# A computed walk-through of antibody Fv variants against a cysteine protease inhibitor

The target is a eukaryotic cysteine protease inhibitor.

Target sequence: MSRPGGLGNARPADDEVNLLVAGVKADLENKAGRTFADLKPVSYATQVVAGINYFVKIAVAEGEYIHARIYRDLQRNVSVHSVQTGKSETDELEYF

Starting design, an antibody Fv, heavy chain (HC) then light chain (LC): VH: QVQLVESGPGRVKPSQTLSLTCTVSGDSISKPFYLWNWIRQPAGKELEWIGRISGTGNTKYNPSLKSRVTISVDRSKNEFSLTLNSVTAADTAVYFCGRALVGTGIDYWGQGTLVTVSS VL: AIQMTQSPSTLSASVGDRVTITCRASQDIDILLAWYQQKPGKAPKLLIYDAAFLQSGVPTRFSGSGSGTEFTLTISSLQPDDFASYYCQQLLSFYTFGRGTKVEIK

Predicted complex (target, then binder):
Amino acid sequence: MSRPGGLGNARPADDEVNLLVAGVKADLENKAGRTFADLKPVSYATQVVAGINYFVKIAVAEGEYIHARIYRDLQRNVSVHSVQTGKSETDELEYF
Amino acid sequence: QVQLVESGPGRVKPSQTLSLTCTVSGDSISKPFYLWNWIRQPAGKELEWIGRISGTGNTKYNPSLKSRVTISVDRSKNEFSLTLNSVTAADTAVYFCGRALVGTGIDYWGQGTLVTVSS
Amino acid sequence: AIQMTQSPSTLSASVGDRVTITCRASQDIDILLAWYQQKPGKAPKLLIYDAAFLQSGVPTRFSGSGSGTEFTLTISSLQPDDFASYYCQQLLSFYTFGRGTKVEIK
């Protein structure tokens, strides 16, 4: 069954999401209000919209996680929609 | 308009090194989210992905070629290059360079350049 | 490595026919699949990405569907310009191409 509009199942980070997150590092820092020495994507889920939303769990320090909503539109522009800080390793990826 | 052009020798002797350069115009090779790919196609055969590099130098290579392949980027010249060591006749192919937004596909291709491996 | 099984290898069709080409991935690749058209002596041309998104400038008679391991490229009404070879490519890991489908005039 196709999954247009629904949030897909979370899966482990792969090379493509690693590069996606690396490309938006400055925007992530701006929205989080701090700098990150490293960004290690852990897992992500996708949502088909007019484009793709990526909901990504990112380890940003020992025991510290953020969830990021990254959007790639139909014109293939990539942007950070929003960031949730103060997340735990076990917090589930959810729509936000 | 984005344009990619492959350049390099059309003939390489067996056991030597194949070297190609892709010159990018109309776009910046340092652009985030984009990957710069090398692909090859032997006459009448399937496309084979060789590897790719980001504008910051992060690489990934086809495991079947990894021991012989190096891809590099020269941001000042807006170019990226392929080196394939120890070539044999099996490396005879048309070689393409290509741009891809991460996760999507190669949206701009070079015209391709034939490299023949022969004595 | 993720293997892509593309079928059929050759397909004969007439102008106006509905043409369907399939790719099967050896493991779940979600929607990380692209389709390309290639004419002899030319570079491939991207048709579809993310399994179903139409690349800019590609005619709407082309469509893609599928997720996970099974994917389909459909040409709703074959045109003379569509006689070519078609390749799928998975984009999860090491970007394996299918072996291609040649669409020939019947």
């Amino acid at each position: 069954m196709s999954r247009p509009g629904g949030l897909g199942n979370a899966r482990p980070a792969d090379d493509e999401v690693n590069l996606l997150v690396a490309g938006v590092k400055a925007d992530l820092e701006n929205k989080a209000g701090r700098t990150f020495a490293d960004l290690k994507p852990v897992s992500y889920a996708t949502q088909v919209v007019a484009g793709i939303n990526y909901f990504v769990k990112i380890a940003v320090a020992e025991g510290e996680y953020i969830h990021a909503r990254i959007y790639r539109d139909l014109q293939r522009n990539v942007s950070v929609h929003s960031v949730q800080t103060g997340k735990s390793e076990t917090d589930e990826l959810e729509y936000f | 308009q984005v344009q990619l052009v492959e350049s390099g020798p059309g003939r390489v002797k067996p056991s030597q090194t194949l070297s190609l350069t892709c010159t990018v115009s109309g776009d910046s090779i340092s652009k985030p989210f984009y990957l710069w790919n090398w692909i090859r196609q032997p006459a009448g055969k399937e496309l084979e992905w060789i590897g790719r590099i980001s504008g910051t130098g992060n690489t990934k290579y086809n495991p079947s070629l990894k021991s012989r392949v190096t891809i590099s980027v020269d941001r000042s010249k807006n170019e990226f290059s392929l080196t394939l060591n120890s070539v044999t006749a099996a490396d005879t192919a048309v070689y393409f360079c290509g741009r891809a937004l991460v996760g999507t596909g190669i949206d701009y291709w070079g015209q391709g350049t034939l490299v023949t491996v022969s004595s | 490595a993720i293997q892509m099984t593309q079928s059929p290898s050759t397909l004969s069709a007439s102008v106006g026919d509905r043409v369907t080409i399939t790719c099967r991935a050896s493991q779940d690749i979600d929607i990380l699949l692209a389709w390309y058209q290639q004419k002899p002596g030319k570079a491939p041309k991207l048709l579809i990405y993310d399994a179903a998104f139409l690349q800019s400038g590609v005619p709407t008679r082309f469509s893609g569907s599928g997720s996970g391991t099974e994917f389909t490229l459909t040409i709703s009404s074959l045109q003379p310009d569509d006689f070519a070879s078609y390749y799928c490519q998975q984009l999860l890991s090491f970007y394996t191409f299918g072996r291609g489908t040649k669409v020939e005039i019947k």

Residues are numbered sequentially along each chain. Every structure and outcome below comes from computational prediction, not from a laboratory measurement.

1. The first variant carried LC D50E + LC L92G. Its predicted engagement of the target waned, so the starting design remained the best design so far. In CDR-L2, D50 had formed a salt bridge with target R72, on a strand; E50 kept it and added an H-bond to target Y54. In CDR-L3, L92 had packed against target D14, and G92 lost that contact. LC F53 also lost target I52. The smaller glycine side chain probably explains the lost contact at 92, but the two effects cannot be separated.

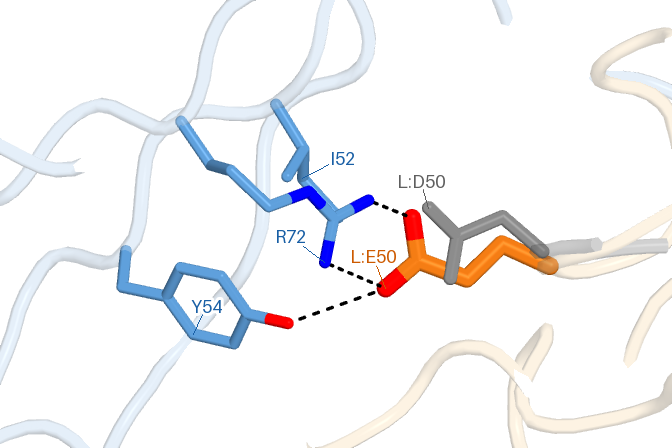
Close-up of LC D50E near target I52, Y54 and R72, with the old side chain in gray, the new one in orange and the target's residues in blue. These views use one predicted model apiece and draw its polar contacts as dashes; the text counts only contacts that most of the models share.

2. With HC L101K + LC D30A in the binder, predicted affinity for the target fell, and the variant was set aside. In CDR-H3, L101 had packed on target R72 and R76; K101 kept only R76, with an H-bond to its backbone. In CDR-L1, D30 had formed a salt bridge with target R11, which A30 could not do. Losing a negative charge beside R11, and placing a positive one near R76, may both have contributed.

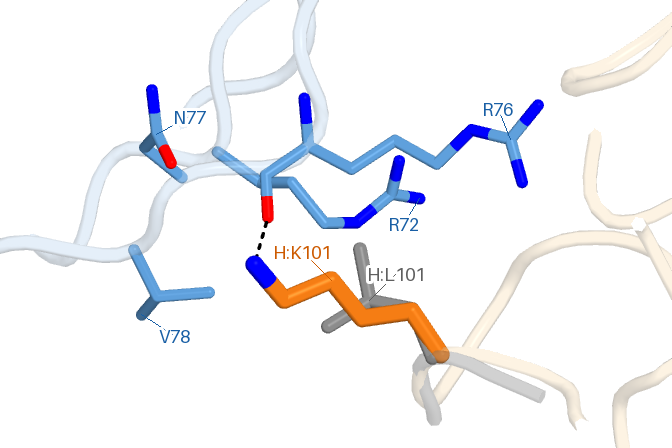
Close-up of HC L101K near target R72, R76, N77 and V78.

3. Next came HC V102L + LC I31H, and this binder was predicted to bind the target more readily. It became the best design so far, so later variants carried HC L102 and LC H31. In CDR-H3, V102 had packed on target E16, L19 and L20, on a helix; L102 kept the two leucines but not E16. In CDR-L1, I31 had touched target I52, and H31 reached T46 as well. The larger nonpolar side chain at 102 plausibly suits the leucines, though the gain belongs to the pair.

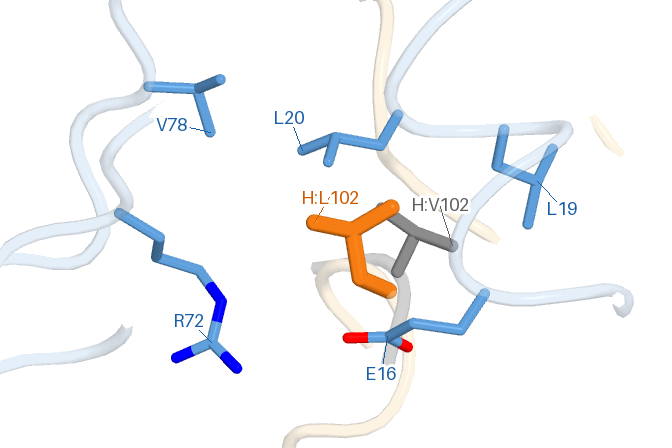
Close-up of HC V102L near target E16, L19, L20, R72 and V78.

4. The LC L92Y substitution was predicted to be neutral with respect to affinity for the target, and the best design so far stood. By this stage L92, in CDR-L3, made only slight contact with target D14 and D15. Y92 made equally slight contact with target R11 instead. Exchanging one marginal contact for another probably explains why little changed.

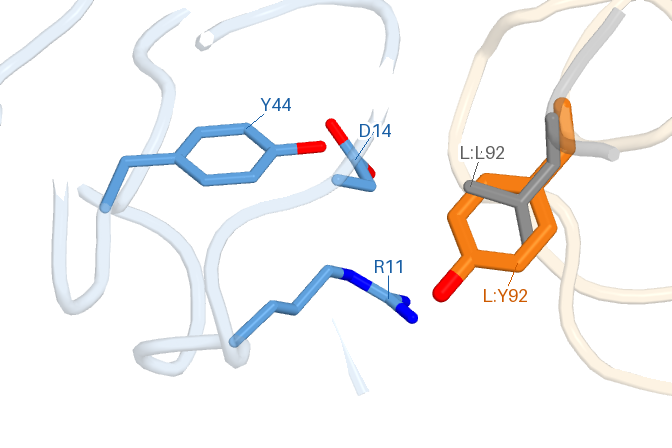
Close-up of LC L92Y near target R11, D14 and Y44.

5. Under the HC R52N + HC G103K variant, interaction with the target was predicted to be unaffected, and neither mutation was kept. In CDR-H2, R52 had formed a salt bridge with target D15, which N52 lost. In CDR-H3, the backbone H-bond from position 103 to target E16 survived, while K103 added salt bridges with D14 and D15. One positive charge may have stood in for the other near this acidic stretch.

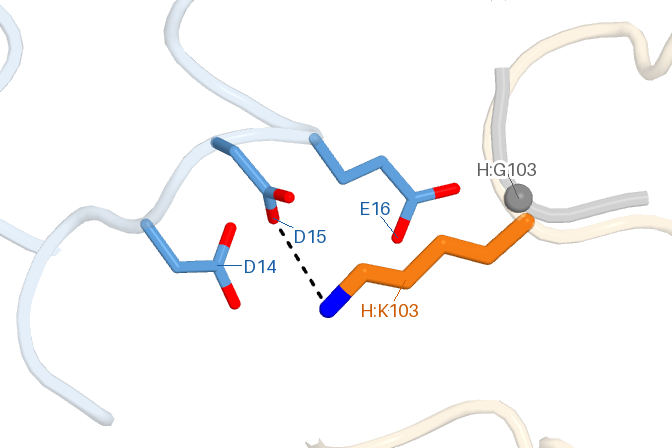
Close-up of HC G103K near target D14, D15 and E16.

6. Predicted engagement of the target by the HC L101P + LC Y49I variant waned severely, and the best design so far stayed in place. HC P101 still packed on target R76, as L101 had. LC Y49, a framework residue, had packed on R76 and made an H-bond to the backbone of target L74; I49 did neither. Isoleucine has no hydroxyl group for such an H-bond, which may be part of the loss. The whole binding pose also shifted, so the blame cannot be divided.

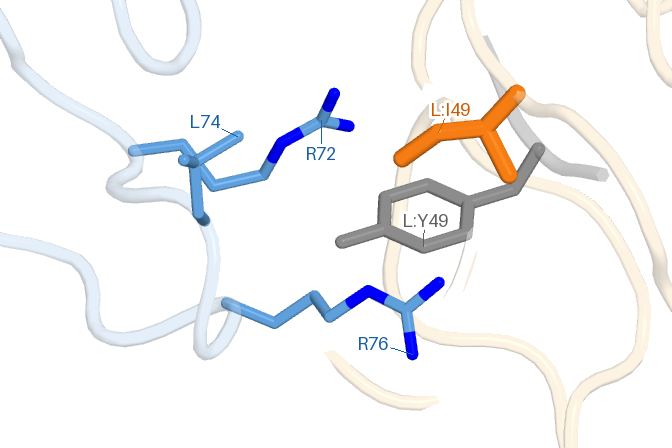
Close-up of LC Y49I near target R72, L74 and R76.

7. With HC R52S + LC D50T in the binder, predicted affinity for the target fell sharply, and both mutations were dropped. R52 had paired with target D15, and D50 with target R72. Both replacements are uncharged, so neither salt bridge could form, a likely source of trouble. The model did not place the altered residues reliably, so their new contacts cannot be described, nor can the loss be assigned to one of them.

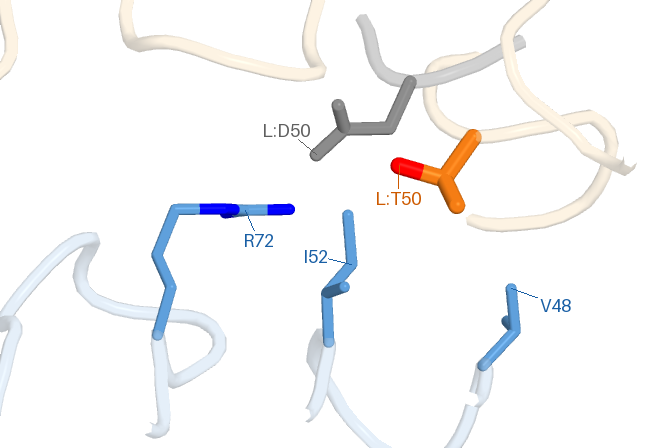
Close-up of LC D50T near target V48, I52 and R72.

8. The variant tagged HC L35G was predicted to bind the target as before, and L35 was retained. In CDR-H1, L35 had packed on target L19, on the helix. G35, with no side chain to offer, made no lasting contact. The prediction therefore suggests that this single nonpolar contact contributed little on its own.

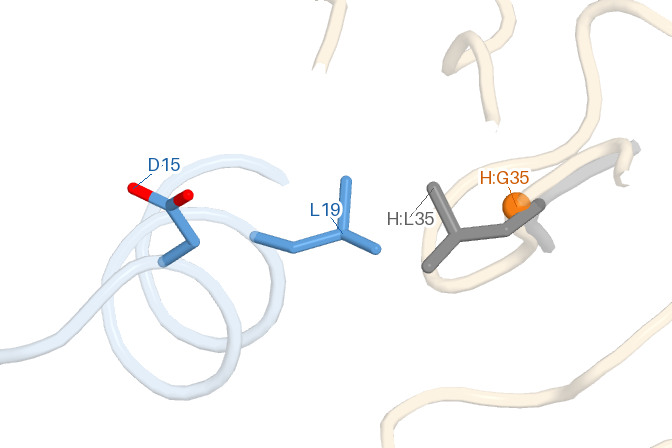
Close-up of HC L35G near target D15 and L19.

9. The HC L35P substitution was predicted to reduce affinity for the target greatly, and it was not carried forward. P35 kept only a trace of the contact with target L19. Lost contact alone is a poor explanation, because G35 had lost it too at no predicted cost. Proline's rigid backbone may instead have disturbed the loop, although the contacts do not show this.

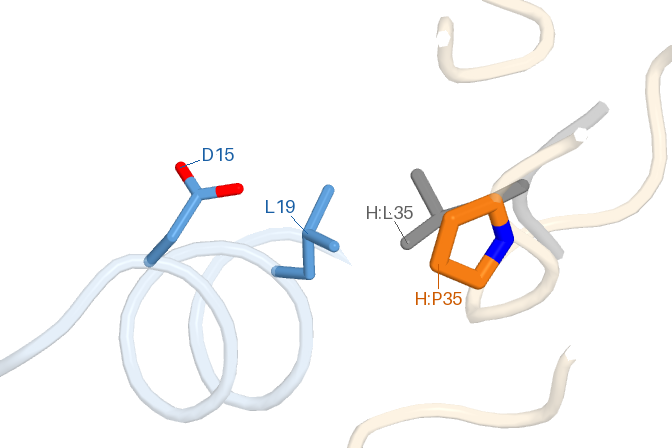
Close-up of HC L35P near target D15 and L19.

10. Under the HC L102V + LC L92E variant, interaction with the target was predicted to be disfavoured, and the best design so far held its place. V102 still packed on target L19 and L20 and regained E16. E92 gained a salt bridge with target R11 but also sat close to target D14, which is likewise negative. That repulsion may have offset the new attraction, while the smaller side chain at 102 may also have mattered.

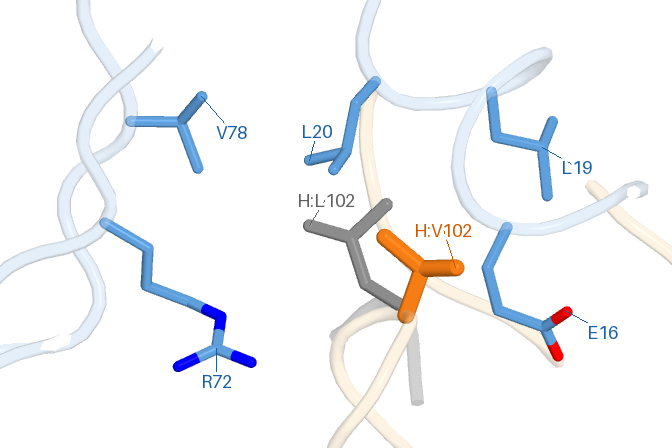
Close-up of HC L102V near target E16, L19, L20, R72 and V78.

11. Predicted engagement of the target by the HC L35N variant persisted unchanged, and L35 stayed. Where leucine had packed on target L19, N35 made only slight contact. A polar side chain is a weaker partner for leucine, yet the prediction registered no penalty, in keeping with the glycine result at this position.

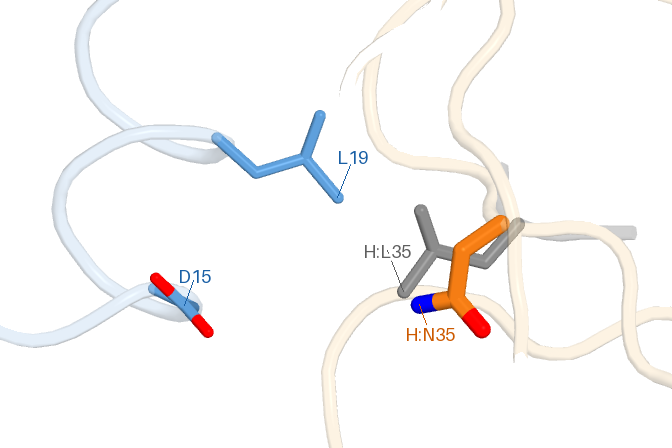
Close-up of HC L35N near target D15 and L19.

12. With LC D50E alone in the binder, predicted affinity for the target fell steeply, and D50 was retained. E50 preserved the salt bridge with target R72, so losing that bond cannot be the reason. The longer side chain did, however, come close to target E16. Repulsion between the two negative charges is a plausible cause.

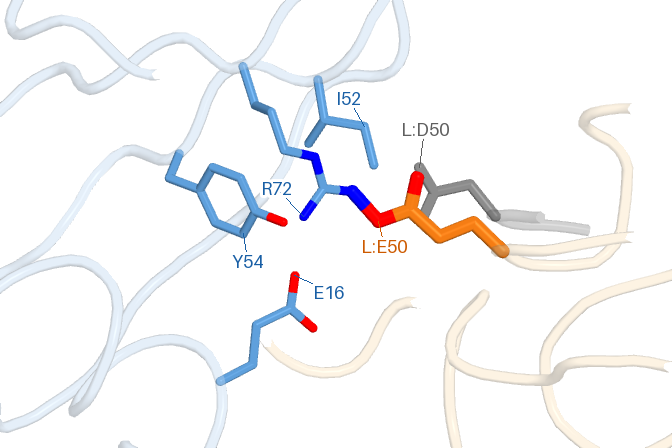
Close-up of LC D50E near target E16, I52, Y54 and R72.

13. The variant tagged HC K60N was predicted to bind the target as before, and K60 was kept. In CDR-H2, K60 had packed on target D15, while N60 made only slight contact. LC D30 also lost an H-bond to target T46. Asparagine is shorter and uncharged, which fits the weaker contact, but this edge of the interface appeared to tolerate it.

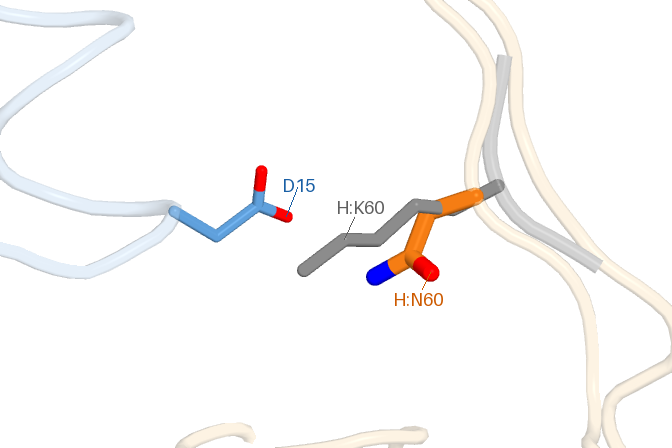
Close-up of HC K60N near target D15.

14. The LC D28G substitution was predicted to be neutral with respect to affinity for the target, and it was not adopted. Neither D28 nor G28, in CDR-L1, held a lasting contact. Nearby, LC H31 gained packing on target V48 while LC D30 lost its H-bond to T46. With no direct contact at stake, an unchanged result is unsurprising.

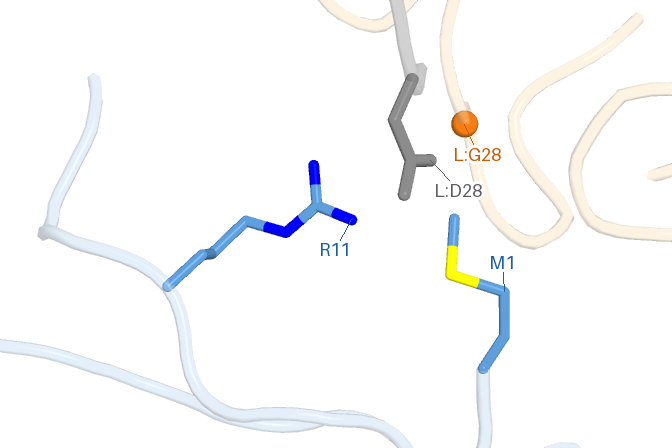
Close-up of LC D28G near target M1 and R11.

15. Under the HC G103F variant, interaction with the target was predicted to be strongly favoured, and F103 was carried forward in the new best design so far. G103 had offered only a backbone H-bond to target E16. F103 gave that up and packed on target E16, V17, L20 and Y54, spanning helix and strand. HC R52 moved its salt bridge from D15 to E16, and HC S54 and N58 now packed on L19. A large aromatic side chain among largely nonpolar neighbours probably accounts for much of the gain.

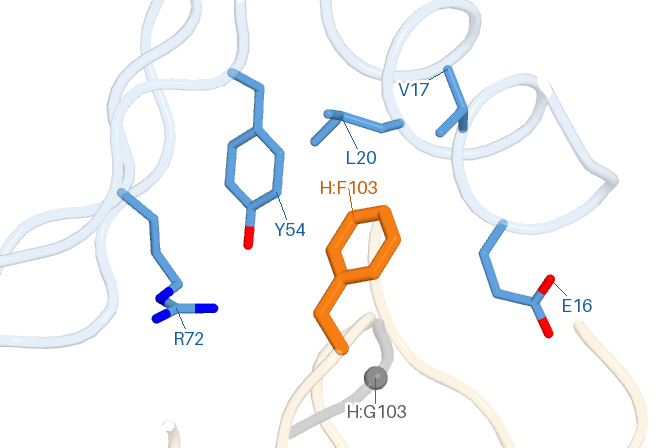
Close-up of HC G103F near target E16, V17, L20, Y54 and R72.

16. Predicted engagement of the target by the HC L101A + LC D28N variant persisted unchanged, and the best design so far stood. A101 kept target R76 but lost R72. In this background D28 had formed a salt bridge and a backbone H-bond with target R11; N28, being uncharged, kept only the latter. HC T104 and D107 also lost contacts with R72 and R76. The contacts do not explain why these losses carried no predicted cost.

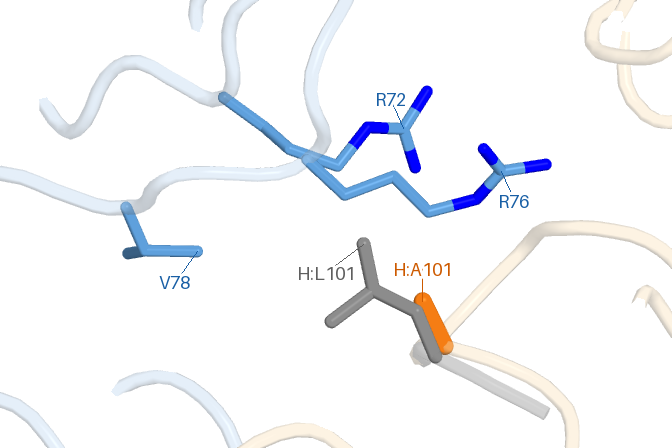
Close-up of HC L101A near target R72, R76 and V78.

17. With LC D50N + LC Y95I in the binder, predicted affinity for the target fell heavily, and neither mutation was kept. N50 replaced the salt bridge with target R72 by an H-bond and lost packing on I52. In CDR-L3, Y95 had packed on target E16 and made an H-bond to it; I95 made no lasting contact. Loss of charge at 50 and of polarity at 95 are both plausible causes, not separable here.

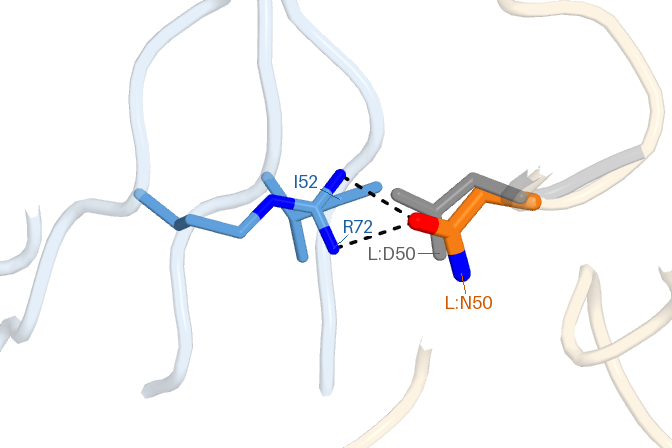
Close-up of LC D50N near target I52 and R72.

18. The variant tagged HC S54R was predicted to bind the target far less readily, so S54 was retained. R54, in CDR-H2, still packed on target L19, but its neighbours rearranged: R52 and K60 lost their salt bridges with E16, and N58 lost L19, while K60 turned to D15 and L35 regained L19. A bulky, charged side chain probably suits this spot beside a leucine poorly.

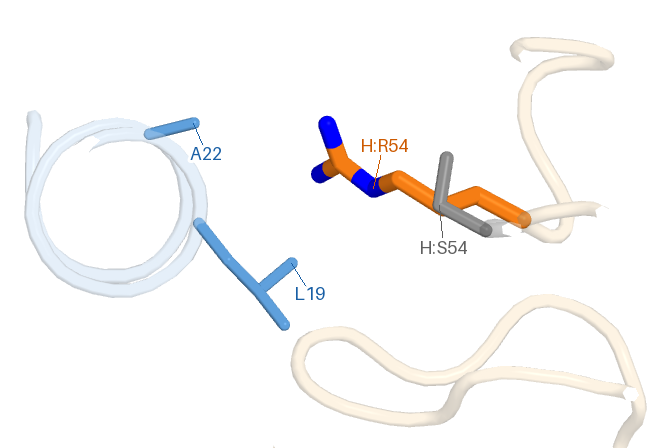
Close-up of HC S54R near target L19 and A22.

The overall best was the variant from paragraph 15, which differs from the start by HC V102L, HC G103F and LC I31H. It was predicted to bind far better than the starting design, with a confidently modelled interface.

Final design, HC then LC: VH: QVQLVESGPGRVKPSQTLSLTCTVSGDSISKPFYLWNWIRQPAGKELEWIGRISGTGNTKYNPSLKSRVTISVDRSKNEFSLTLNSVTAADTAVYFCGRALLFTGIDYWGQGTLVTVSS VL: AIQMTQSPSTLSASVGDRVTITCRASQDIDHLLAWYQQKPGKAPKLLIYDAAFLQSGVPTRFSGSGSGTEFTLTISSLQPDDFASYYCQQLLSFYTFGRGTKVEIK

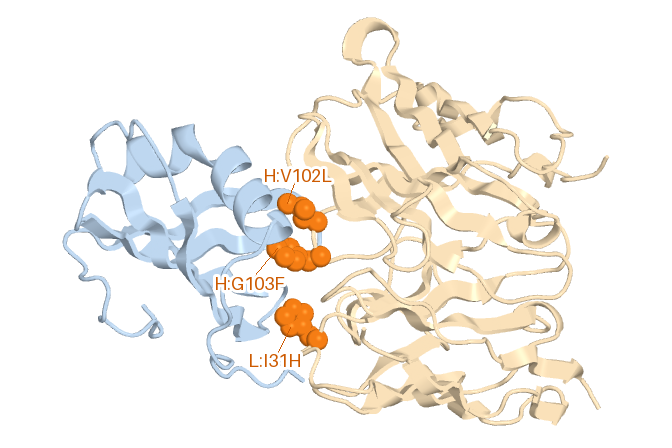
The whole final complex, with the target in pale blue, the binder in pale orange and the side chains that differ from the start as orange spheres.

## What this target wants from a binder

The predictions favor a large aromatic side chain at HC 103, set against target E16, V17, L20 and Y54; this was the clearest single gain. Lysine there, tested alongside R52N, brought no net change. Leucine at HC 102 suits target L19 and L20, and both paired tests agree with it, though neither isolates it.

At LC 50, the predictions favor aspartate, paired with target R72. Glutamate alone was costly despite keeping the salt bridge, and threonine and asparagine each appeared in much weaker pairs. Tyrosines at LC 49 and LC 95 make polar and packing contacts worth keeping, but each was replaced only alongside another mutation. The same doubt applies to LC D30, opposite target R11.

Other positions look more forgiving. HC 35 tolerated glycine and asparagine but not proline, HC 60 accepted asparagine, and LC 92 accepted tyrosine. HC 54 favors a small side chain over arginine. In general, the predictions advise against proline at HC 35, against bulky charge beside target L19, and against negative charge placed close to the target's own acidic residues, D14 and E16.